# Side-chain swaps in a minibinder against a methylated-DNA–[protein]-cysteine S-methyltransferase

The target is the methylated-DNA–[protein]-cysteine S-methyltransferase of *Oenococcus oeni*.

Target sequence: MKVNYRQQINYSSINFLDWKFSFFSSDKGLIFTTFQDDPIADFSKWSGISKLVNRENPKISSAFLDYFSGRSSSPKISIDWNFWQFSNFQILILKKLLEIDKPVSYSEFARRIGNQKAVRAVATAVGKNPFEVVVPCHRIITKSGKIGKYRDGSNIKAALLQLEKQL

Starting binder sequence: MLSDEQIARLHRKFRRAMEAYIRKYGEKAFKRLVKRVLRKYGNEKEAAEILKNSNDKNFEKIMRKSRLYQLVSIIMNAIEKELKKQ

The two are predicted to dock like this:
Amino acid sequence: MKVNYRQQINYSSINFLDWKFSFFSSDKGLIFTTFQDDPIADFSKWSGISKLVNRENPKISSAFLDYFSGRSSSPKISIDWNFWQFSNFQILILKKLLEIDKPVSYSEFARRIGNQKAVRAVATAVGKNPFEVVVPCHRIITKSGKIGKYRDGSNIKAALLQLEKQL
Amino acid sequence: MLSDEQIARLHRKFRRAMEAYIRKYGEKAFKRLVKRVLRKYGNEKEAAEILKNSNDKNFEKIMRKSRLYQLVSIIMNAIEKELKKQ
Repeated sequence: MKVNYRQQINYSSINFLDWKFSFFSSDKGLIFTTFQDDPIADFSKWSGISKLVNRENPKISSAFLDYFSGRSSSPKISIDWNFWQFSNFQILILKKLLEIDKPVSYSEFARRIGNQKAVRAVATAVGKNPFEVVVPCHRIITKSGKIGKYRDGSNIKAALLQLEKQL
Repeated sequence: MLSDEQIARLHRKFRRAMEAYIRKYGEKAFKRLVKRVLRKYGNEKEAAEILKNSNDKNFEKIMRKSRLYQLVSIIMNAIEKELKKQ
């Protein structure tokens, strides 16, 4: 994915249950999240960037902890929409995902974005979400109600959905 | 739903973090940390239950049947943040 890199990139990590959760930001907002054990390698795979600073942003950390503890229904974190060179279709998908507050099927989501005939293309674009948790791709499930795939593993998606059921 | 293996891993990670914290700051400091964290994220009964049962094999059963596994995760985050300070 192409990037508009101009500034220092900070990252830090917290725990969600027994998983490491890492988030990366520019001075303009959140740019990437990952549950991978090696978050730098994963970010480099997406961005080609490996020069990073391990530096906590307490406001971002607190927002994720509020969500992971069940105190909020979603983390309220500003996204740097200009870091990645998203296509118009990718931007539409990600912004429509931000509107999802309850689980919906892939076909229902495709219908909401006006692209019902290309459900597989929609599902692929949903899977290319660099903002896991904040942009709630985990809320898109199969028609039968099964969890489906998730970028960093379906067990994490299941845990996020279970957390949200208890709210 | 967390598997038995995930709950066991979470419990082991929590015990290691707790032991490291107590070694550096003492048991009274650990109790204060748990109570402080749970004033924000939980309640006094949950804090007491964690402090009482954290080394007990029955704690894994308790964590599975309640939200304590979420609170244990939050406490571990606070422990790790404190251990990074000088």

All structures and binding outcomes described here are computed predictions, not experimental measurements.

## Trial 1: Leu2Phe and Arg67Gly

The Leu2Phe/Arg67Gly mutant looks like a step backward in predicted binding from the parent, meaning the best design so far. In a binder loop, Phe2 keeps the contact that leucine makes with target Leu17 and also reaches target Ala159. Gly67, in another loop, gives up a marginal contact with target Ser69. The bulkier ring or the more flexible glycine could be responsible, and neither is kept.

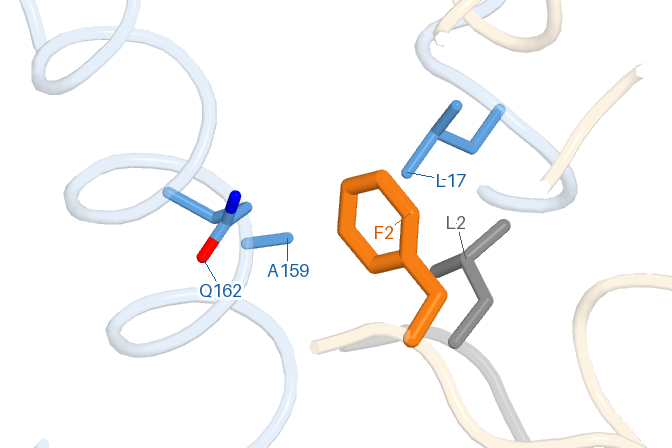
Leu2Phe, with the old side chain in gray, the new one in orange, and target Leu17, Ala159 and Gln162 in blue. In every panel, a dashed line is a polar contact in that particular model; only those that persist from model to model count as bonds in the text.

## Trial 2: Ile74Val

The model suggests that Ile74Val leaves affinity about where it was. On binder helix 5, Ile74 rests against target Phe68 and Ser69, whereas the shorter valine retains only Ser69. Elsewhere, binder Tyr41 gains contact with target Asp66, and binder Lys13 loses its hydrogen bond to the backbone of target Asp18. Isoleucine's extra carbon appears dispensable, but the parent stays unchanged.

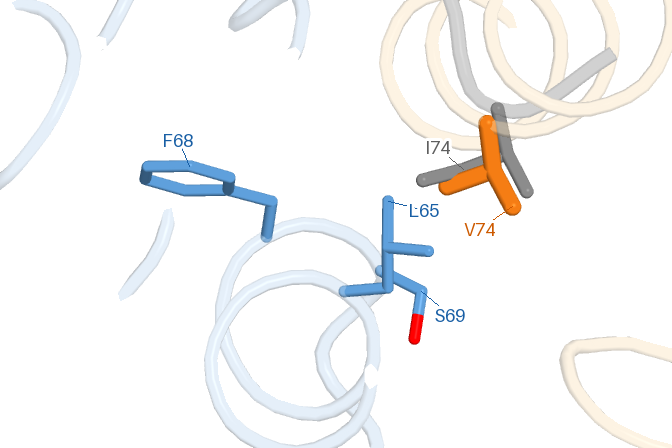
Ile74Val beside target Leu65, Phe68 and Ser69.

## Trial 3: Arg9Glu

The predicted effect of Arg9Glu on binding is strongly unfavorable. Arg9, on binder helix 1, forms a salt bridge with target Asp18. Glutamate only grazes that residue, and binder Gln6 loses contact with target Trp19. Replacing an attractive charge pair with a repulsive one probably explains the decline, and Arg9 stays.

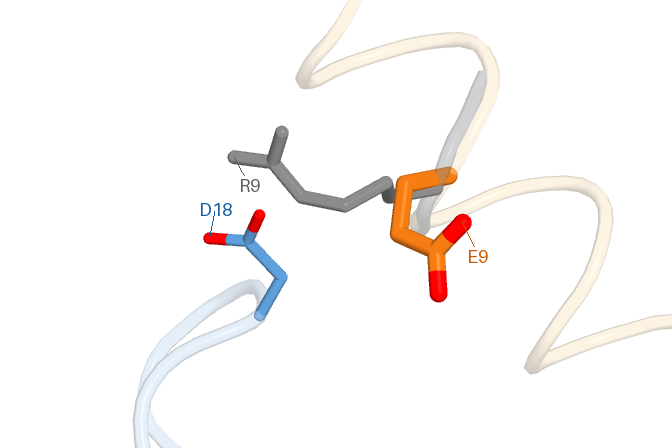
Arg9Glu and target Asp18.

## Trial 4: Asn77Ala

With Asn77Ala, predicted binding drops sharply. Asn77, on binder helix 5, lies against target Ile14, Asn15 and Leu65 and hydrogen-bonds to both the backbone and side chain of Asn15. The mutant cannot be placed reliably on the target and is discarded. Alanine offers less surface and no polar side chain, which suggests that these interactions help anchor the helix.

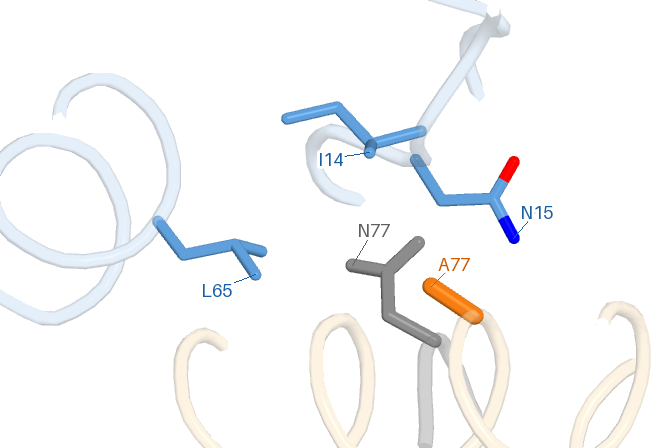
Asn77Ala with target Ile14, Asn15 and Leu65.

## Trial 5: Gln70Tyr

The Gln70Tyr mutant looks like an improvement in modelled binding. Gln70, on binder helix 5, hydrogen-bonds to target Gln166. Tyrosine instead settles against target Phe16, Leu17 and Leu163 and hydrogen-bonds to the backbone of target Ala159 and Leu163. Binder Tyr41 also picks up target Asp66. The ring likely covers a hydrophobic patch that glutamine leaves underused, and Tyr70 is carried forward.

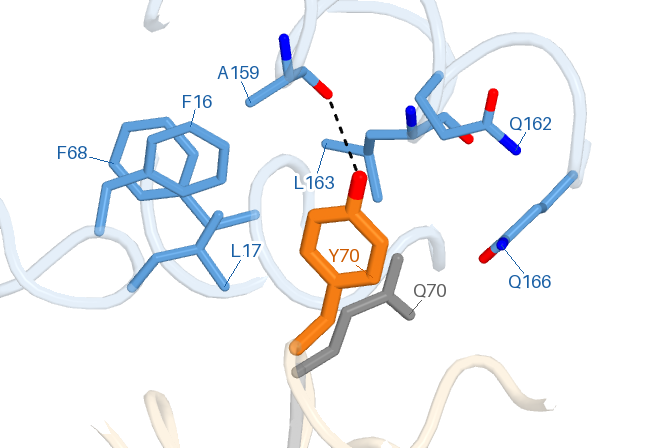
Gln70Tyr among target residues including Phe16, Leu17, Ala159, Leu163 and Gln166.

## Trial 6: Arg9Leu

The model suggests that Arg9Leu leaves affinity lower than the parent's. Leucine still touches target Asp18 but cannot form a salt bridge. Together with the glutamate result, this implies that the positive charge at binder position 9 matters more than contact alone. The swap is dropped.

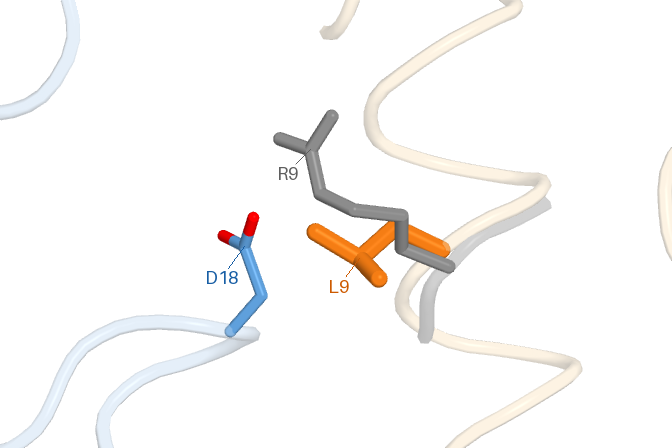
Arg9Leu next to target Asp18.

## Trial 7: Ile74Val and Asn77Thr

The computed effect of Ile74Val with Asn77Thr on binding is favorable. On helix 5, Thr77 preserves the hydrogen bonds to target Asn15 and the packing against target Ile14 and Leu65. Val74 keeps target Leu65 and Ser69 but releases Phe68. Binder Lys13 and Lys81 gain packing against target Asp18 and Glu56, respectively, while binder Tyr70 loses its bond to the backbone of target Ala159.

Threonine may suit this site by combining a hydroxyl and a methyl group in a compact side chain. Ile74Val alone made little difference in an earlier parent, but Asn77Thr is not tested alone, so the gain belongs to the pair. Both enter the parent.

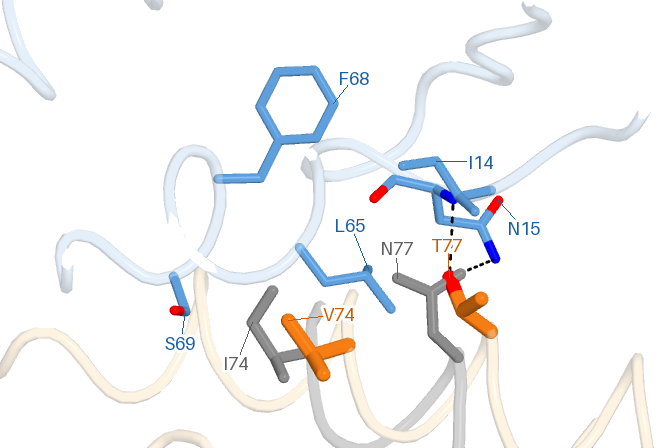
Asn77Thr and Ile74Val with target Ile14, Asn15, Leu65, Phe68 and Ser69.

## Trial 8: Lys40Arg, Arg67Asn and Met76Lys

With Lys40Arg, Arg67Asn and Met76Lys, predicted binding goes down. Lys40, on binder helix 2, hydrogen-bonds to target Ser62 and, through its backbone, to target Arg71. Arginine trades these for a salt bridge with target Asp66 but brings its charge close to target Arg71. On helix 5, Lys76 largely loses methionine's packing against target Asn15. Asn67 remains peripheral, and binder Lys13 loses its packing with target Asp18. Repulsion and lost packing may outweigh the new bridge, and the parent stands.

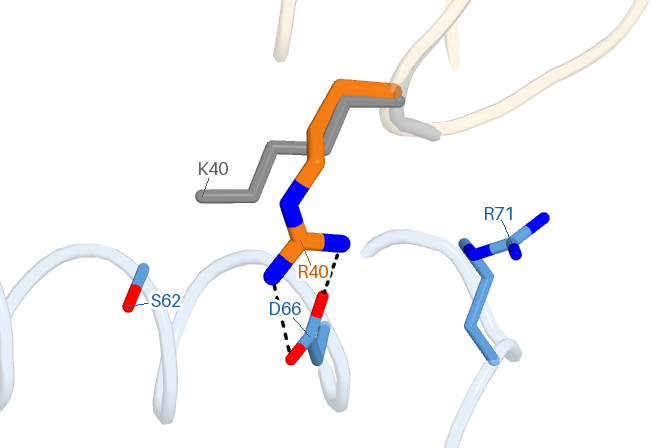
Lys40Arg near target Ser62, Asp66 and Arg71.

## Trial 9: Gln6Leu, Arg67Asn and Leu71Val

The Gln6Leu/Arg67Asn/Leu71Val mutant looks like a large step backward in predicted binding, with no dependable placement on the target. In the parent, Gln6 on helix 1 hydrogen-bonds to target Asp18 and lies against it and target Trp19. Binder Arg67 and Leu71, the latter on helix 5, only brush the target. Losing the glutamine amide is a plausible cause, although valine could also disturb helix 5. None of the swaps is kept.

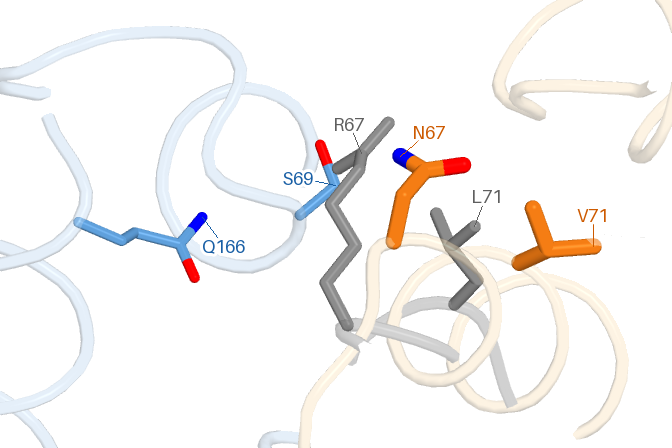
Arg67Asn and Leu71Val, with the variant overlaid on the parent's pose, near target Ser69 and Gln166.

## Trial 10: Tyr41Glu and Lys84Tyr

The model suggests that Tyr41Glu with Lys84Tyr leaves affinity far lower than before. Tyr41, on binder helix 2, spans target Leu65, Asp66, Ser69 and Arg71, whereas glutamate makes no lasting contact. Position 84, on helix 5, engages the target with neither side chain. Some contacts appear elsewhere, but binder Gln6 and Lys13 lose packing. Removing the ring and placing an acid near target Asp66 is the likelier cause, and the pair is rejected.

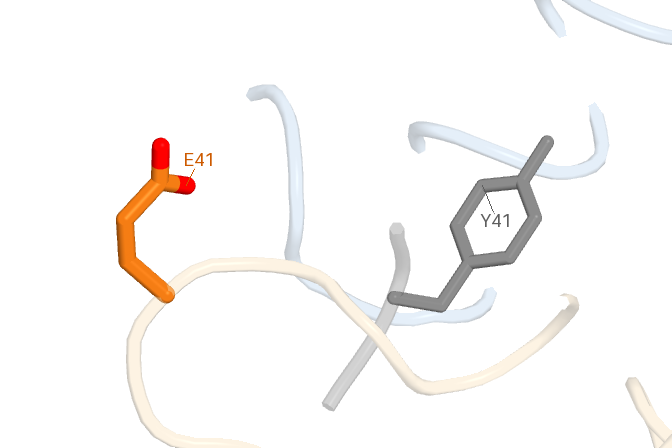
Tyr41Glu, with the parent overlaid on the new pose and no target residue close enough to draw.

## Trial 11: Thr77Ile

The predicted effect of Thr77Ile on binding is strongly unfavorable, and the modelled complex becomes uncertain. Isoleucine shares threonine's branching but is larger and lacks the hydroxyl available to bond with target Asn15. As with alanine, the result points to a need for a polar side chain here. Thr77 stays.

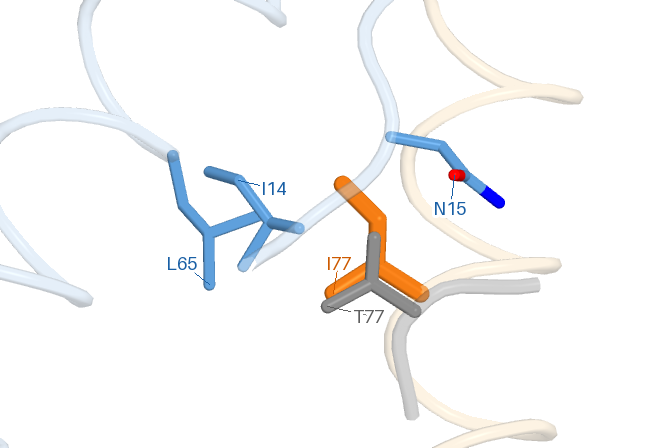
Thr77Ile beside target Ile14, Asn15 and Leu65.

## Trial 12: Asp56Ser

With Asp56Ser, predicted binding essentially stays put. Neither residue in this binder loop makes persistent contact with the target, which probably explains why removing the charge matters little. The swap is not carried forward.

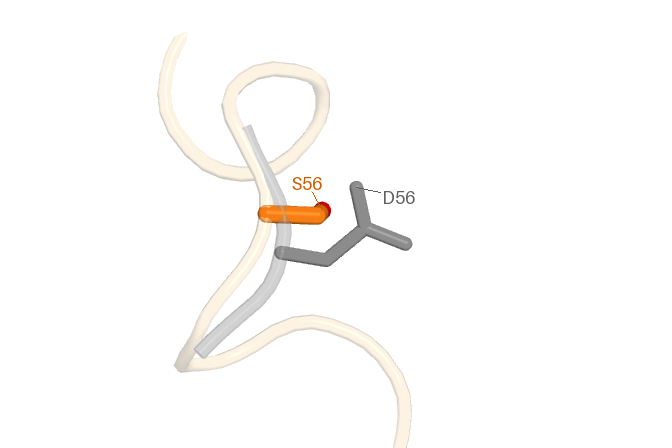
Asp56Ser, with no target residue near enough to be shown.

## Trial 13: Ser73Val and Lys81Glu

The Ser73Val/Lys81Glu mutant looks like a major setback in computed binding, and its position on the target is unresolved. On the parent's helix 5, Ser73 fits against target Asn15, Phe16 and Leu17 and hydrogen-bonds to the Leu17 backbone, while Lys81 forms a salt bridge with target Glu56. Valine removes a hydroxyl and may crowd the site, and glutamate may repel Glu56. Either could account for the loss, and both are dropped.

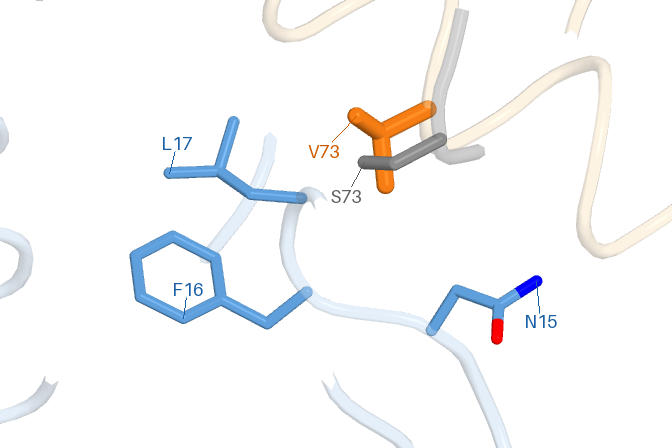
Ser73Val with target Asn15, Phe16 and Leu17.

## Trial 14: Leu10His and Arg67Thr

The model suggests that Leu10His with Arg67Thr leaves affinity much lower. Leu10, on binder helix 1, lies against target Leu17 and Asp18. Histidine keeps only Leu17, adding a hydrogen bond to its backbone, and Thr67 loses arginine's faint contacts. Binder Gln6 also loses its bond to target Asp18, while binder Tyr41 and Ser73 lose some packing. A polar ring may fit poorly here and unsettle the wider interface, though its effect is not isolated. The parent is retained.

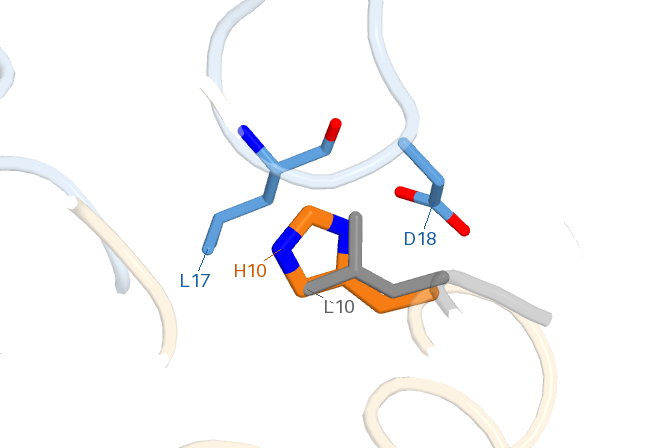
Leu10His beside target Leu17 and Asp18.

## Trial 15: Leu2Val, Arg67Asn and Lys81Gln

The modelled effect of Leu2Val, Arg67Asn and Lys81Gln on binding is favorable. In the binder's loops, Val2 maintains contact with target Leu17, and Asn67 gives up arginine's marginal contacts. Gln81 replaces the salt bridge to target Glu56 with a hydrogen bond and still rests against it. Binder Gln6 and Arg9 gain packing against target Leu17 and Asp18, respectively, and binder Ser73 gains a bond to the backbone of target Asn15.

The binder may sit more snugly overall, but no single swap can be credited. All three are carried forward. The presence of Arg67Asn here suggests that it was not the main liability in trials 8 and 9.

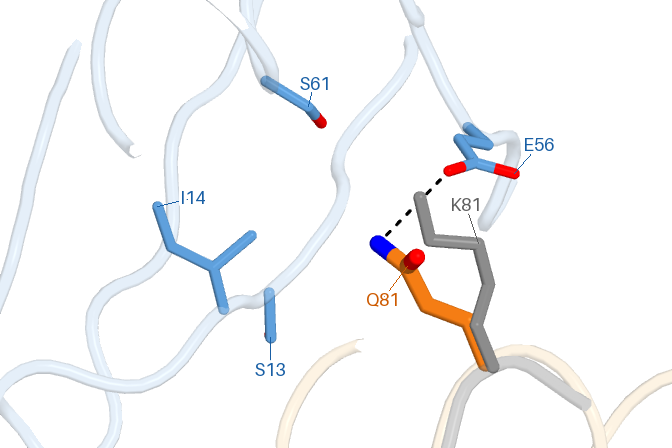
Lys81Gln with target Ser13, Ile14, Glu56 and Ser61.

## Trial 16: Lys13His, Tyr41Leu and Tyr70Leu

With Lys13His, Tyr41Leu and Tyr70Leu, predicted binding falls steeply. His13, on helix 1, loses lysine's hydrogen bond to the backbone of target Asp18. Leu41 contacts target Arg71 in place of Leu65, Asp66 and Ser69, and Leu70 keeps target Phe16 and Leu163 but misses Leu17. Binder Leu10, Lys40 and Ser73 also lose interactions. Leucine seems unable to cover the same surface as either tyrosine, although each swap's share of the loss is unknown. None is adopted.

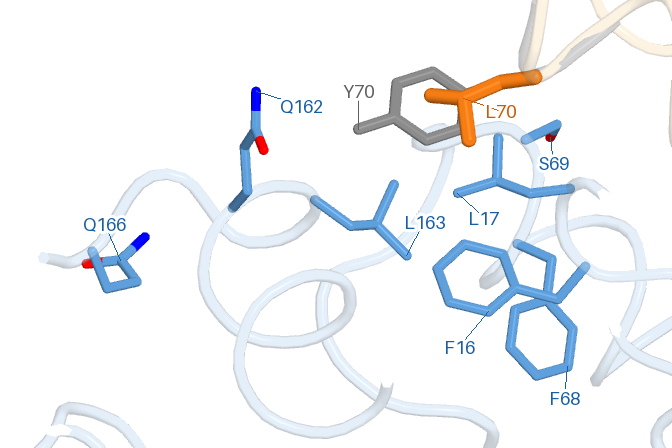
Tyr70Leu among target residues including Phe16, Leu17, Phe68 and Leu163.

## Trial 17: Tyr70Asn

The Tyr70Asn mutant looks like a step backward in predicted binding. Asparagine only skims target Phe16, Leu17 and Leu163, which tyrosine covers. Binder Val2 also loses target Leu17, and binder Ser73 loses its bond to the backbone of target Asn15. Like the original glutamine, this amide is probably too small and polar for the patch, and Tyr70 stays.

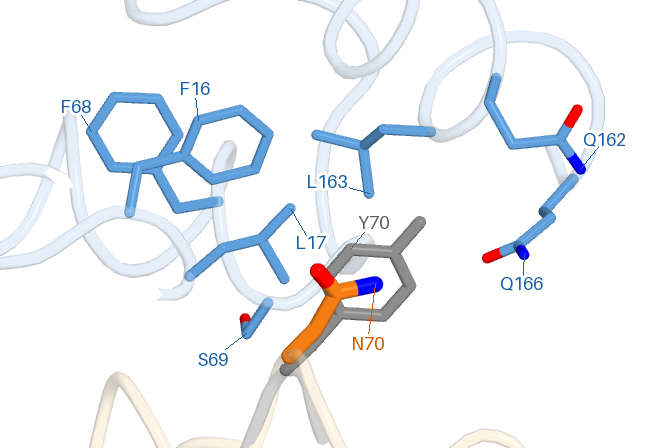
Tyr70Asn among target residues including Phe16, Leu17, Phe68, Leu163 and Gln166.

## Final design: Leu2Val, Arg67Asn, Gln70Tyr, Ile74Val, Asn77Thr and Lys81Gln

The best design overall comes from trial 15 and includes the swaps from trials 5 and 7. Its predicted binding is far better than that of the starting design, and its interface is modelled with confidence.

Final binder sequence: MVSDEQIARLHRKFRRAMEAYIRKYGEKAFKRLVKRVLRKYGNEKEAAEILKNSNDKNFEKIMRKSNLYYLVSVIMTAIEQELKKQ

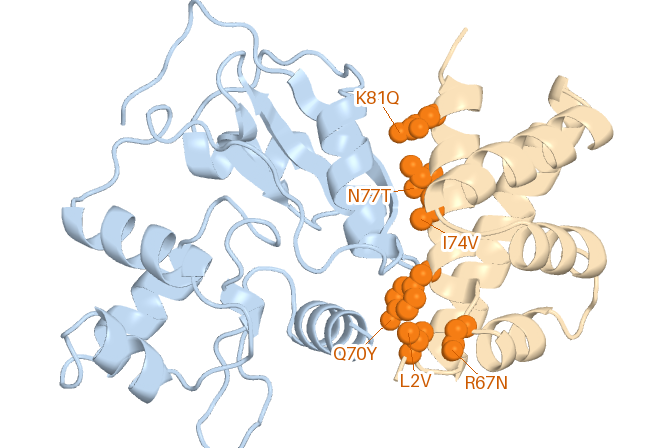
The whole final complex, with the target in pale blue, the binder in pale orange and the side chains that differ from the start as orange spheres.

## What the target wants from a binder

On binder helix 5, the predictions favor tyrosine at position 70 to cover target Phe16, Leu17 and Leu163, and a compact hydrogen-bonding residue, threonine or asparagine, at 77 to engage target Asn15. On helix 1, they favor positively charged Arg9 opposite target Asp18. Single swaps support each of these preferences and show that position 74 accepts either valine or isoleucine.

Combined swaps give less certain support to binder Tyr41 against the target helix bearing Leu65, Asp66 and Ser69. They also favor polar Gln6, nonpolar Leu10 and small, hydroxyl-bearing Ser73 around the target's Leu17–Asp18 loop, and a hydrogen-bond donor, not necessarily charged, at binder position 81 facing target Glu56. Binder positions 56, 67 and 84 contribute little direct contact.

The predictions argue against nonpolar residues at binder position 77, amides at 70 and loss of the positive charge at 9. Designs that place an acid opposite target Asp18, Glu56 or Asp66 all fare much worse in predicted binding, although only the Asp18 case is isolated. A new salt bridge or hydrogen bond is not necessarily a predicted gain when existing contacts are lost alongside it.